# Fitting an antibody to a Mesorhizobium DUF768 protein

How can an antibody cover greasy helical surfaces while accommodating the charged side chains and exposed loop backbone beside them? Burying hydrocarbon is generally favorable, but a polar group stripped of water needs a new partner. This site on a DUF768 domain-containing protein from an unclassified Mesorhizobium poses both problems at once.

Target sequence: MAKARTRDSISAFECDVIRQAFLRWVAEDNPPEEHRRPAVKHIVRIMSGNETIDPDMLDWIVRKEP

Starting antibody Fv: VH: EVQLVQSGAEVKKPGSSVKVSCKASGYSFSNSTISWVRQAPGQGLEWMGEIIPLPDKAYYAQKFQGRVTITADESTSTAYMELSSLRSEDTAVYYCARERLFGTTLELYWGQGTLVTVSS VL: NFMLTQPHSVSESPGKTVTISCTRSSGSIDSEFLQWYQQRPGSAPTTVIYRGNNRQSGVPDRFSGSIDSSSNSASLTISGLKTEDEADYYCQSYDPSLREAVFGGGTKLTVL

A model of the two together, with the target as the first chain:
Amino acid sequence: MAKARTRDSISAFECDVIRQAFLRWVAEDNPPEEHRRPAVKHIVRIMSGNETIDPDMLDWIVRKEP
Amino acid sequence: EVQLVQSGAEVKKPGSSVKVSCKASGYSFSNSTISWVRQAPGQGLEWMGEIIPLPDKAYYAQKFQGRVTITADESTSTAYMELSSLRSEDTAVYYCARERLFGTTLELYWGQGTLVTVSS
Amino acid sequence: NFMLTQPHSVSESPGKTVTISCTRSSGSIDSEFLQWYQQRPGSAPTTVIYRGNNRQSGVPDRFSGSIDSSSNSASLTISGLKTEDEADYYCQSYDPSLREAVFGGGTKLTVL
């Protein structure tokens, strides 16, 4: 189990904040499904500073389950 | 409609600080990246930094690290840029610019600019 | 840090087409983080193109953006030039890995 956060990673707290912002966006605008994952990827690229993003993190953020 | 309204022009002395505000409207403030860009007389545009209001995370150009602080107040939908230890070369028009974090259209809008004059 | 290089000035006649280049010095150019701004004298900048090739609302379709990965550059193309297009044009990019955003030096477009 990895923990420690660096400048090159997204914390669990930050992931949750991004997910809550994402859910708010979906609720407000009901964007097309195909736009959802790319939008989150963009934000994660900015906040992590990484070109390559963990697909499991993206899937977790955009997941439909609670 | 999207609007960014900045605070008024300021005249400052060297060594002091200035804090410029940028009030945003049109969509949720937390769904924004707010950037600060300056332009000295007769010069090009220079990026200073940006903030993502939620989770209130700011990033700064290396040139300004230690002198600039960018903050946001979600309750008033206002971003702030404070520049300390002012010098004459900091005389410029300071712009805020806003881009959606999430949206079908990710258009970027600019404030009207704030002239800051640093003179003795 | 990286630089974005633009020609200092370009000129062309009304009705013609002009292309303004923007070349990135290091790292790969990325359309996701590539914007074009127009600034008329005495005015705040306005956005023309965001994310490589998307036009901002209200921008005529004679403005278009493109990316050429092989030359590591972006281009703003303005066809059917009008005198109202006379302005300074800036490209801007951002590299998340470097946490740096950079503007090009700007290009003065003169419509003769």

Antibody residues carry H: for the heavy chain or L: for the light chain, and target residues have no prefix. Numbering is sequential along each chain. All structures and binding effects here are computed, with no experimental test behind them. Each mutant is made from and compared with the current lead, initially the starting Fv.

## 1. H:tyrosine 59 to isoleucine

H:Tyr59, in CDR-H2, only grazes Ile46 and Met47. Can a branched aliphatic side chain take its place?

Prediction: The substitution is expected to weaken binding greatly and is set aside. No reliable bound arrangement emerges, so new contacts cannot be assigned. The ring may support the interface more than its light contact suggests.

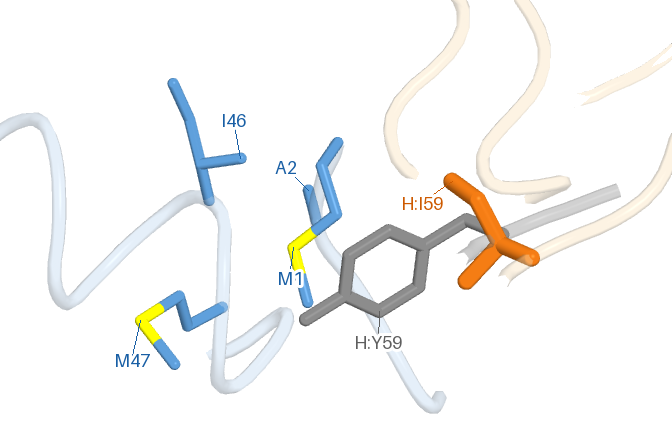
H:tyrosine 59 to isoleucine near Ile46 and Met47, with the old side chain gray, the new one orange and target residues blue. Throughout, dashed lines are the polar contacts of just the one model drawn; a bond that most other predictions lack is treated as absent in the text.

## 2. L:leucine 98 to isoleucine

L:Leu98, in CDR-L3, makes no persistent contact with the target. Does moving its branch point matter?

Prediction: Modeled binding strengthens, and this mutant becomes the current lead. L:Ile98 also lacks a steady partner, but L:Arg99 gains a hydrogen bond to the Ile46 backbone and H:Pro55 meets Phe13. The benefit may be indirect, through the shape of the loop.

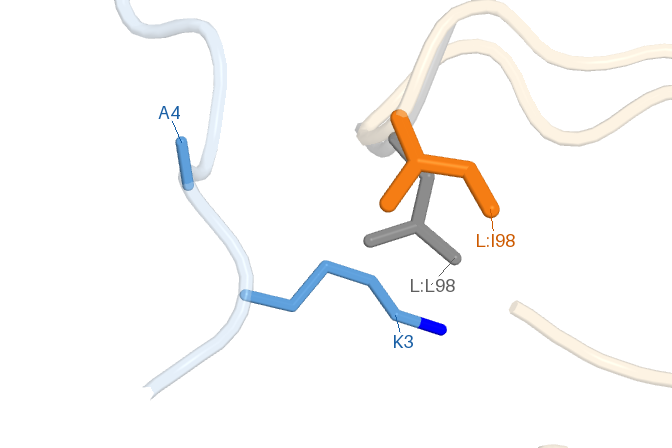
L:leucine 98 to isoleucine, with Lys3 and Ala4.

## 3. H:serine 30 to threonine and L:serine 97 to tyrosine

H:Ser30 in CDR-H1 brushes Arg24, while L:Ser97 in CDR-L3 skims Ala4, Thr6 and Gly49. What follows from enlarging both?

Prediction: The pair is predicted to be damaging and is not kept. L:Tyr97 lies against Arg7 and hydrogen-bonds to it, while H:Thr30 has no stable contact. Elsewhere, L:Glu32 loses its packing against Arg45, and L:Arg99 its bond to Ile46. These losses may outweigh the gain.

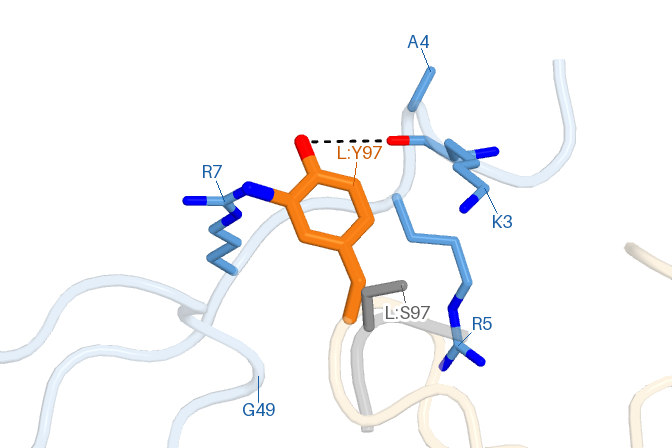
L:serine 97 to tyrosine, with Ala4, Arg7 and Gly49.

## 4. L:proline 96 to valine

L:Pro96 rests against Arg45 and Gly49. How does CDR-L3 respond to trading this ring for a branched side chain?

Prediction: Valine is predicted to be advantageous and is carried forward. It keeps both partners and adds Asn50 and Glu51. L:Tyr94 also reaches Ile46 and L:Arg99 reaches Gly49, although L:Glu32 loses packing against His42 and Arg45. Releasing proline's backbone constraint may let the two loops fit more closely.

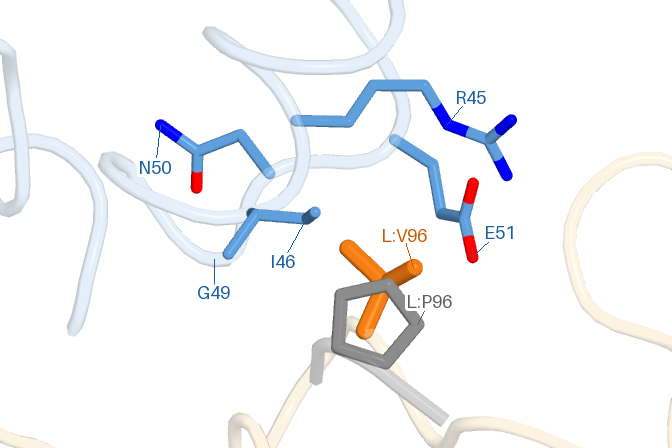
L:proline 96 to valine, with Arg45, Gly49, Asn50 and Glu51.

## 5. L:glutamate 32 to aspartate and L:phenylalanine 33 to isoleucine

In CDR-L1, L:Glu32 hydrogen-bonds to His42 and forms a salt bridge with Arg45, while L:Phe33 covers His42 and Ile46. Can smaller residues of similar character serve?

Prediction: Computed binding weakens sharply, so the current lead stands. The complex cannot be placed with confidence. Shorter reach or loss of the ring could be responsible, and this mutant cannot separate them.

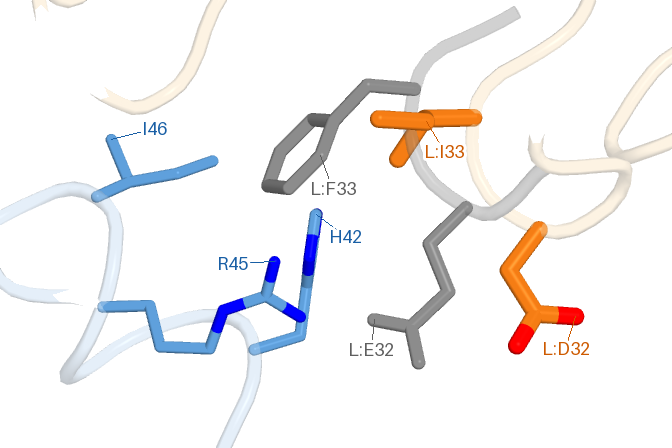
L:glutamate 32 to aspartate and L:phenylalanine 33 to isoleucine, with His42, Arg45 and Ile46.

## 6. L:arginine 99 to asparagine

L:Arg99 in CDR-L3 forms a salt bridge with Asp8, lies along Ser48 and Gly49, and hydrogen-bonds to the backbone of Ile46, Met47 and Ser48. What does a neutral amide do here?

Prediction: Asparagine is predicted to weaken binding, and arginine stays. Only the bond to Ile46 survives. Arginine's length and charge probably let it serve both the acid and the carbonyls exposed at the helix end.

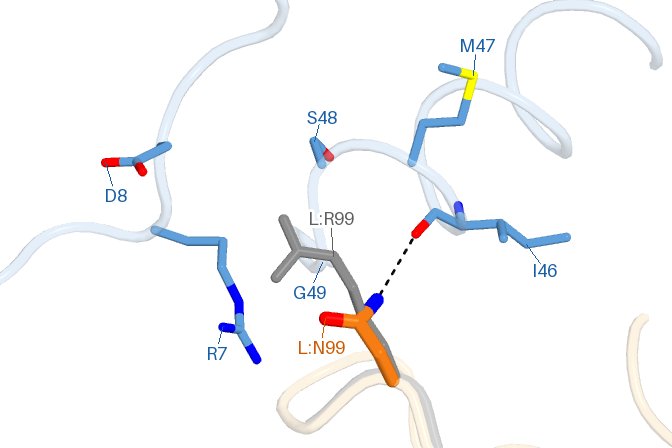
L:arginine 99 to asparagine, with Asp8, Ile46, Met47 and Ser48.

## 7. H:threonine 104 to valine and L:arginine 51 to glutamine

H:Thr104 in CDR-H3 lightly touches Trp25 and Asp29. L:Arg51 in CDR-L2 leans on His42 and hydrogen-bonds to it. What happens without the hydroxyl and the charge?

Prediction: Together the substitutions are predicted to strengthen binding, and both enter the current lead. H:Val104 settles against His35, while L:Gln51 only brushes His42. H:Leu106 gains His42 and H:Leu54 gains Ile18 and Met47, as H:Ile52 and H:Pro55 release Met47 and H:Lys57 loses its salt bridge to Glu14. A nonpolar neighbor may suit His35, though neither substitution can be credited alone.

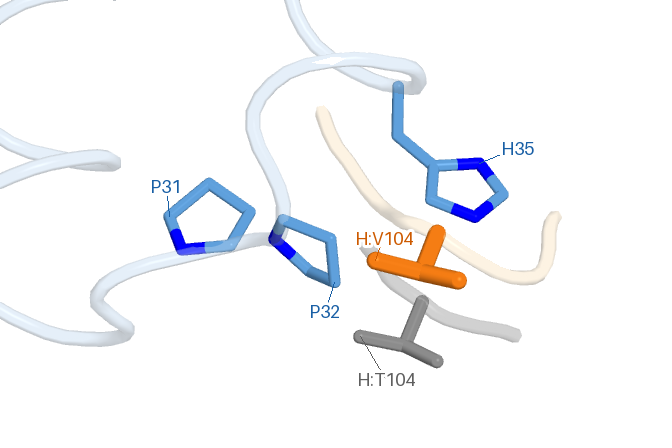
H:threonine 104 to valine near Pro31, Pro32 and His35, with the old binder overlaid on the new pose.

## 8. H:phenylalanine 102 to leucine and L:glutamate 32 to methionine

H:Phe102 in CDR-H3 sits in a pocket formed by Ala21, Phe22, Trp25, Ala39, Val40 and Ile43. L:Glu32 makes both polar and packing contacts with His42 and Arg45. How do two flexible hydrophobic residues compare?

Prediction: This mutant is predicted to be severely damaging and is dropped. Leucine misses Ile43, methionine scarcely reaches His42 and Arg45, and H:Leu54 loses Ile18 and Met47. Poorer pocket filling and lost polar bonds may both contribute.

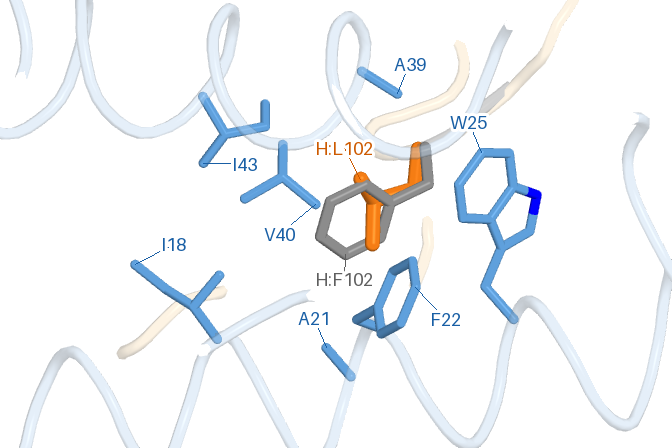
H:phenylalanine 102 to leucine, with Phe22, Trp25, Val40 and Ile43.

## 9. H:glycine 103 to proline

H:Gly103 has marginal contact with Trp25 and Ala39. What does stiffening CDR-H3 here do?

Prediction: Binding is expected to weaken, so glycine remains. Proline makes the same faint contacts, which leaves the result unexplained. The loop may need a backbone shape that proline disfavors.

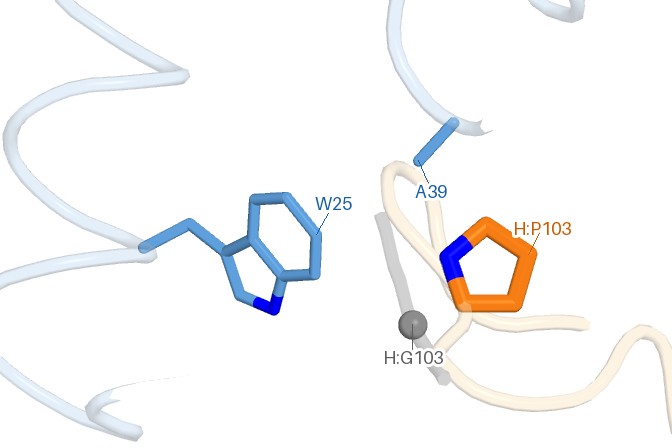
H:glycine 103 to proline, with Trp25 and Ala39.

## 10. H:phenylalanine 102 to tyrosine

The H:Phe102 ring spans its pocket from Ala21 and Phe22 to Val40 and Ile43. What is the effect of adding a hydroxyl?

Prediction: Tyrosine is predicted to weaken binding greatly and is not adopted. It keeps Ala21, Trp25 and Ile43 but loses Phe22, Ala39 and Val40. H:Leu54 trades Ile18 for Ala21, and H:Arg100 gains a salt bridge with Asp29. The nonpolar pocket probably accommodates a hydroxyl poorly.

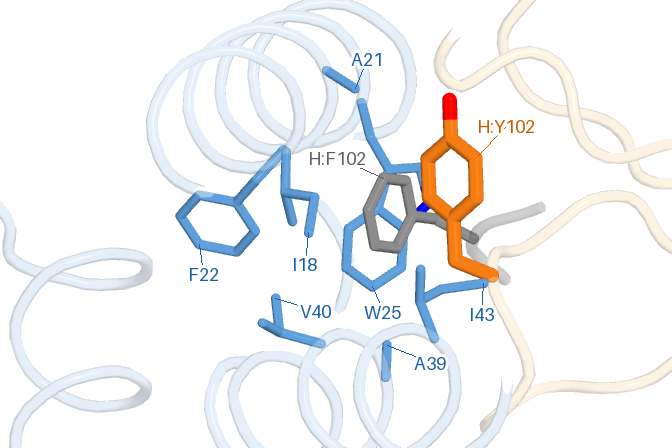
H:phenylalanine 102 to tyrosine, with Phe22, Trp25, Ala39 and Val40.

## 11. H:proline 55 to phenylalanine

H:Pro55 in CDR-H2 just reaches Val17. Does a large aromatic group change matters?

Prediction: The substitution is predicted to be tolerated, with binding about the same, and the current lead keeps proline. Phenylalanine contacts Glu14, Val17, Ile18 and Met47, and H:Lys57 regains Glu14. However, H:Leu54 loses Ile18 and Met47, and H:Phe102 loses Ala39. The gains and losses appear to cancel.

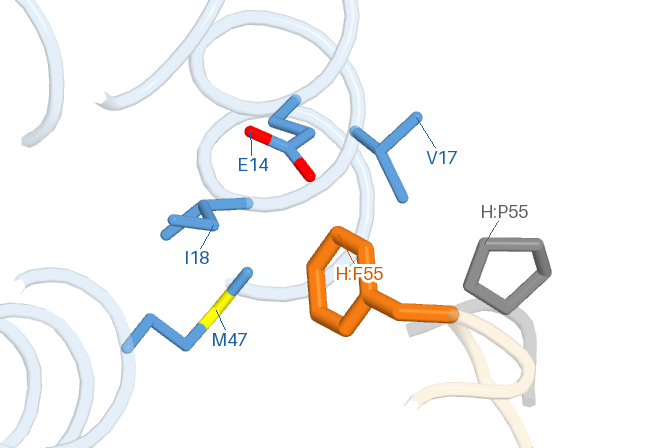
H:proline 55 to phenylalanine, with Glu14, Val17, Ile18 and Met47.

## 12. H:isoleucine 52 to leucine and H:tyrosine 59 to phenylalanine

Both CDR-H2 residues graze Ile46, and H:Tyr59 also skims Met47. What comes of reshaping one and removing the other's hydroxyl?

Prediction: The pair is predicted to be advantageous, and both are kept. H:Phe59 fits against Ile46 and Met47, H:Leu52 touches them lightly, and H:Lys57 gains Met47. A less polar ring plausibly suits this greasy patch, which also fits mutant 1, although leucine may share the credit.

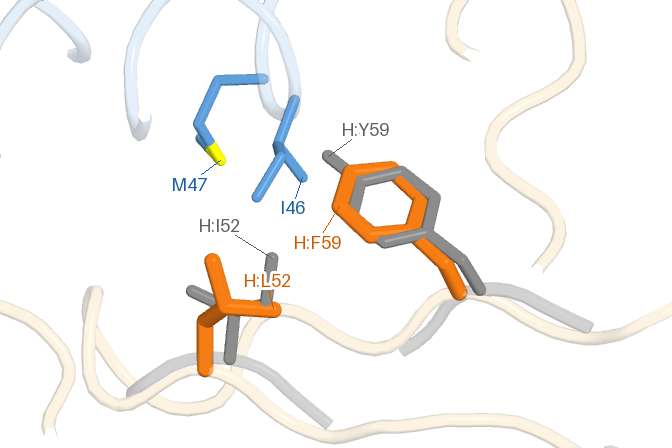
H:isoleucine 52 to leucine and H:tyrosine 59 to phenylalanine, with Ile46 and Met47.

## 13. H:glycine 103 to arginine and H:valine 104 to asparagine

H:Gly103 brushes Trp25, and H:Val104 rests on His35. How does a more polar CDR-H3 fare?

Prediction: Modeled binding weakens drastically, and neither substitution is retained. Arginine meets His42 as H:Leu106 loses it, while asparagine contacts Trp25 and hydrogen-bonds to His35. H:Asn31 also bonds to Glu28, and H:Arg100 pairs with Asp29. The new polar interactions may not repay the cost of shedding water.

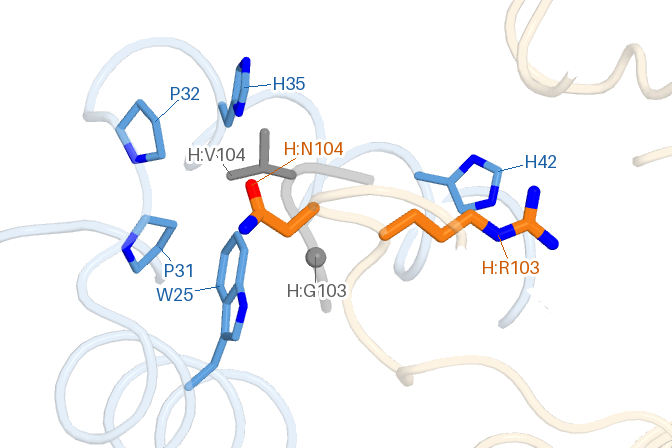
H:glycine 103 to arginine and H:valine 104 to asparagine, with Trp25, His35 and His42.

## 14. H:proline 55 to isoleucine and H:phenylalanine 102 to arginine

H:Pro55 skims Val17, while H:Phe102 fills its pocket and now hydrogen-bonds through its backbone to Trp25. What do a branched residue and a long cation offer?

Prediction: The combination is expected to be highly damaging and is discarded. H:Ile55 reaches Met47, but H:Arg102 finds no steady partner and the antibody shifts. Among other changes, H:Leu52 replaces H:Phe59 against Ile46, and H:Leu54 and H:Lys57 lose Met47. The pocket's intolerance of charge is a likely cause.

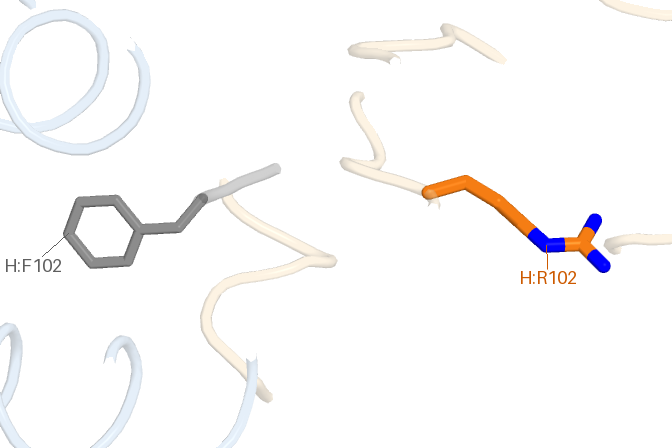
H:phenylalanine 102 to arginine, with the old binder overlaid on the new pose and no target residue near enough to draw.

## 15. H:valine 104 to glutamine

H:Val104 contacts His35. What if a longer, polar side chain occupies this position?

Prediction: Glutamine is predicted to weaken binding, so valine stays. It keeps His35 and adds Pro32, so the contacts alone do not explain the loss. Partly burying an amide and immobilizing a flexible chain may cost more than the added contact returns.

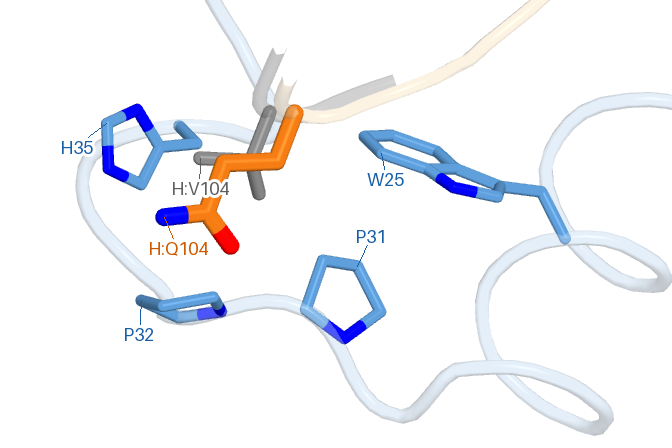
H:valine 104 to glutamine, with Pro32 and His35.

## 16. H:phenylalanine 102 to leucine and L:arginine 99 to serine

H:Phe102 occupies the pocket beside Trp25, while L:Arg99 engages Asp8 and the stretch from Ile46 to Gly49. Can both be made smaller?

Prediction: Binding is predicted to weaken greatly, leaving the current lead unchanged. Leucine touches the same pocket residues but lacks the backbone bond to Trp25. Serine keeps only the bond to Ile46, and H:Lys57 regains Glu14. Mutant 6 suggests that losing arginine explains part of the decline, and leucine may add to it.

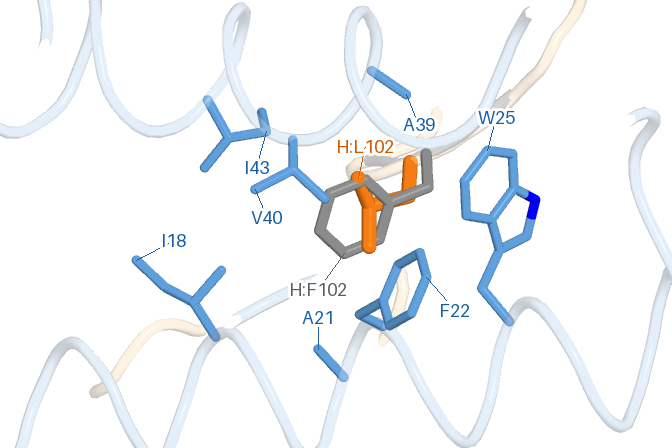
H:phenylalanine 102 to leucine, with Ala21, Phe22, Trp25 and Ile43.

## 17. L:tyrosine 94 to glycine

L:Tyr94 in CDR-L3 lies against Ile46. What follows from removing its side chain?

Prediction: Glycine is predicted to be damaging and is not kept. It has no lasting target contact. H:Phe59 also loses Ile46 and Met47 and H:Leu54 loses Ile18, although H:Lys57 pairs with Glu14. Tyrosine may help organize both chains around Ile46.

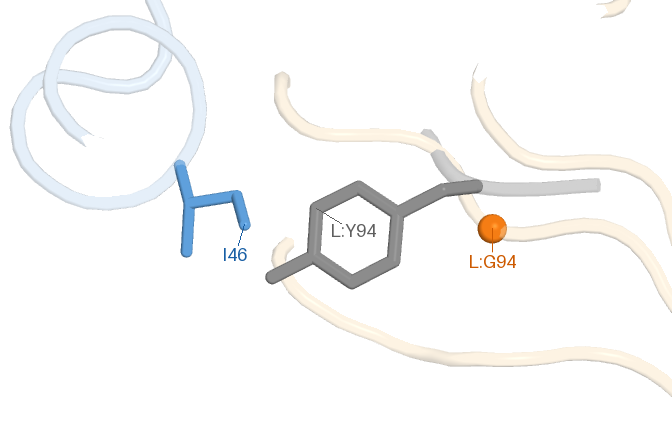
L:tyrosine 94 to glycine, with Ile46.

## What the predictions favor

The best design is mutant 12, with a confidently modeled interface and much stronger predicted binding than the start. It carries H:Leu52, H:Phe59, H:Val104, L:Gln51, L:Val96 and L:Ile98.

Its sequence: VH: EVQLVQSGAEVKKPGSSVKVSCKASGYSFSNSTISWVRQAPGQGLEWMGEILPLPDKAFYAQKFQGRVTITADESTSTAYMELSSLRSEDTAVYYCARERLFGVTLELYWGQGTLVTVSS VL: NFMLTQPHSVSESPGKTVTISCTRSSGSIDSEFLQWYQQRPGSAPTTVIYQGNNRQSGVPDRFSGSIDSSSNSASLTISGLKTEDEADYYCQSYDVSIREAVFGGGTKLTVL

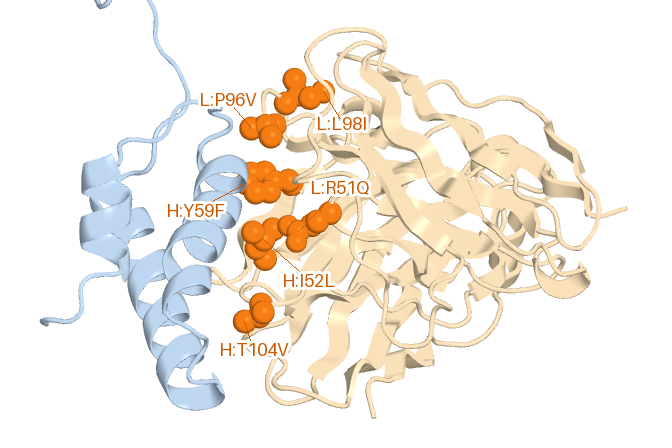
The whole final complex, with the target pale blue, the binder pale orange and side chains that differ from the start as orange spheres.

The predictions favor phenylalanine at H:102 in the pocket lined by Phe22, Trp25 and Val40, with H:Leu101 alongside on Ile43. Around Ile46 and Met47 they favor the aromatic rings of H:Phe59, L:Phe33 and L:Tyr94. Compact valines suit H:104 beside His35 and L:96 along the target's loop.

The polar positions appear to need reach: arginine at L:99 for Asp8 and the helix-end backbone, and glutamate at L:32 for His42 and Arg45. The evidence for L:32 and L:33 comes only from paired substitutions.

The models argue against a hydroxyl, a charge or probably a smaller residue at H:102, against replacing H:Gly103, and against amides at H:104. Extra contact alone is a poor guide to predicted binding, especially when it buries a polar group or displaces a neighbor.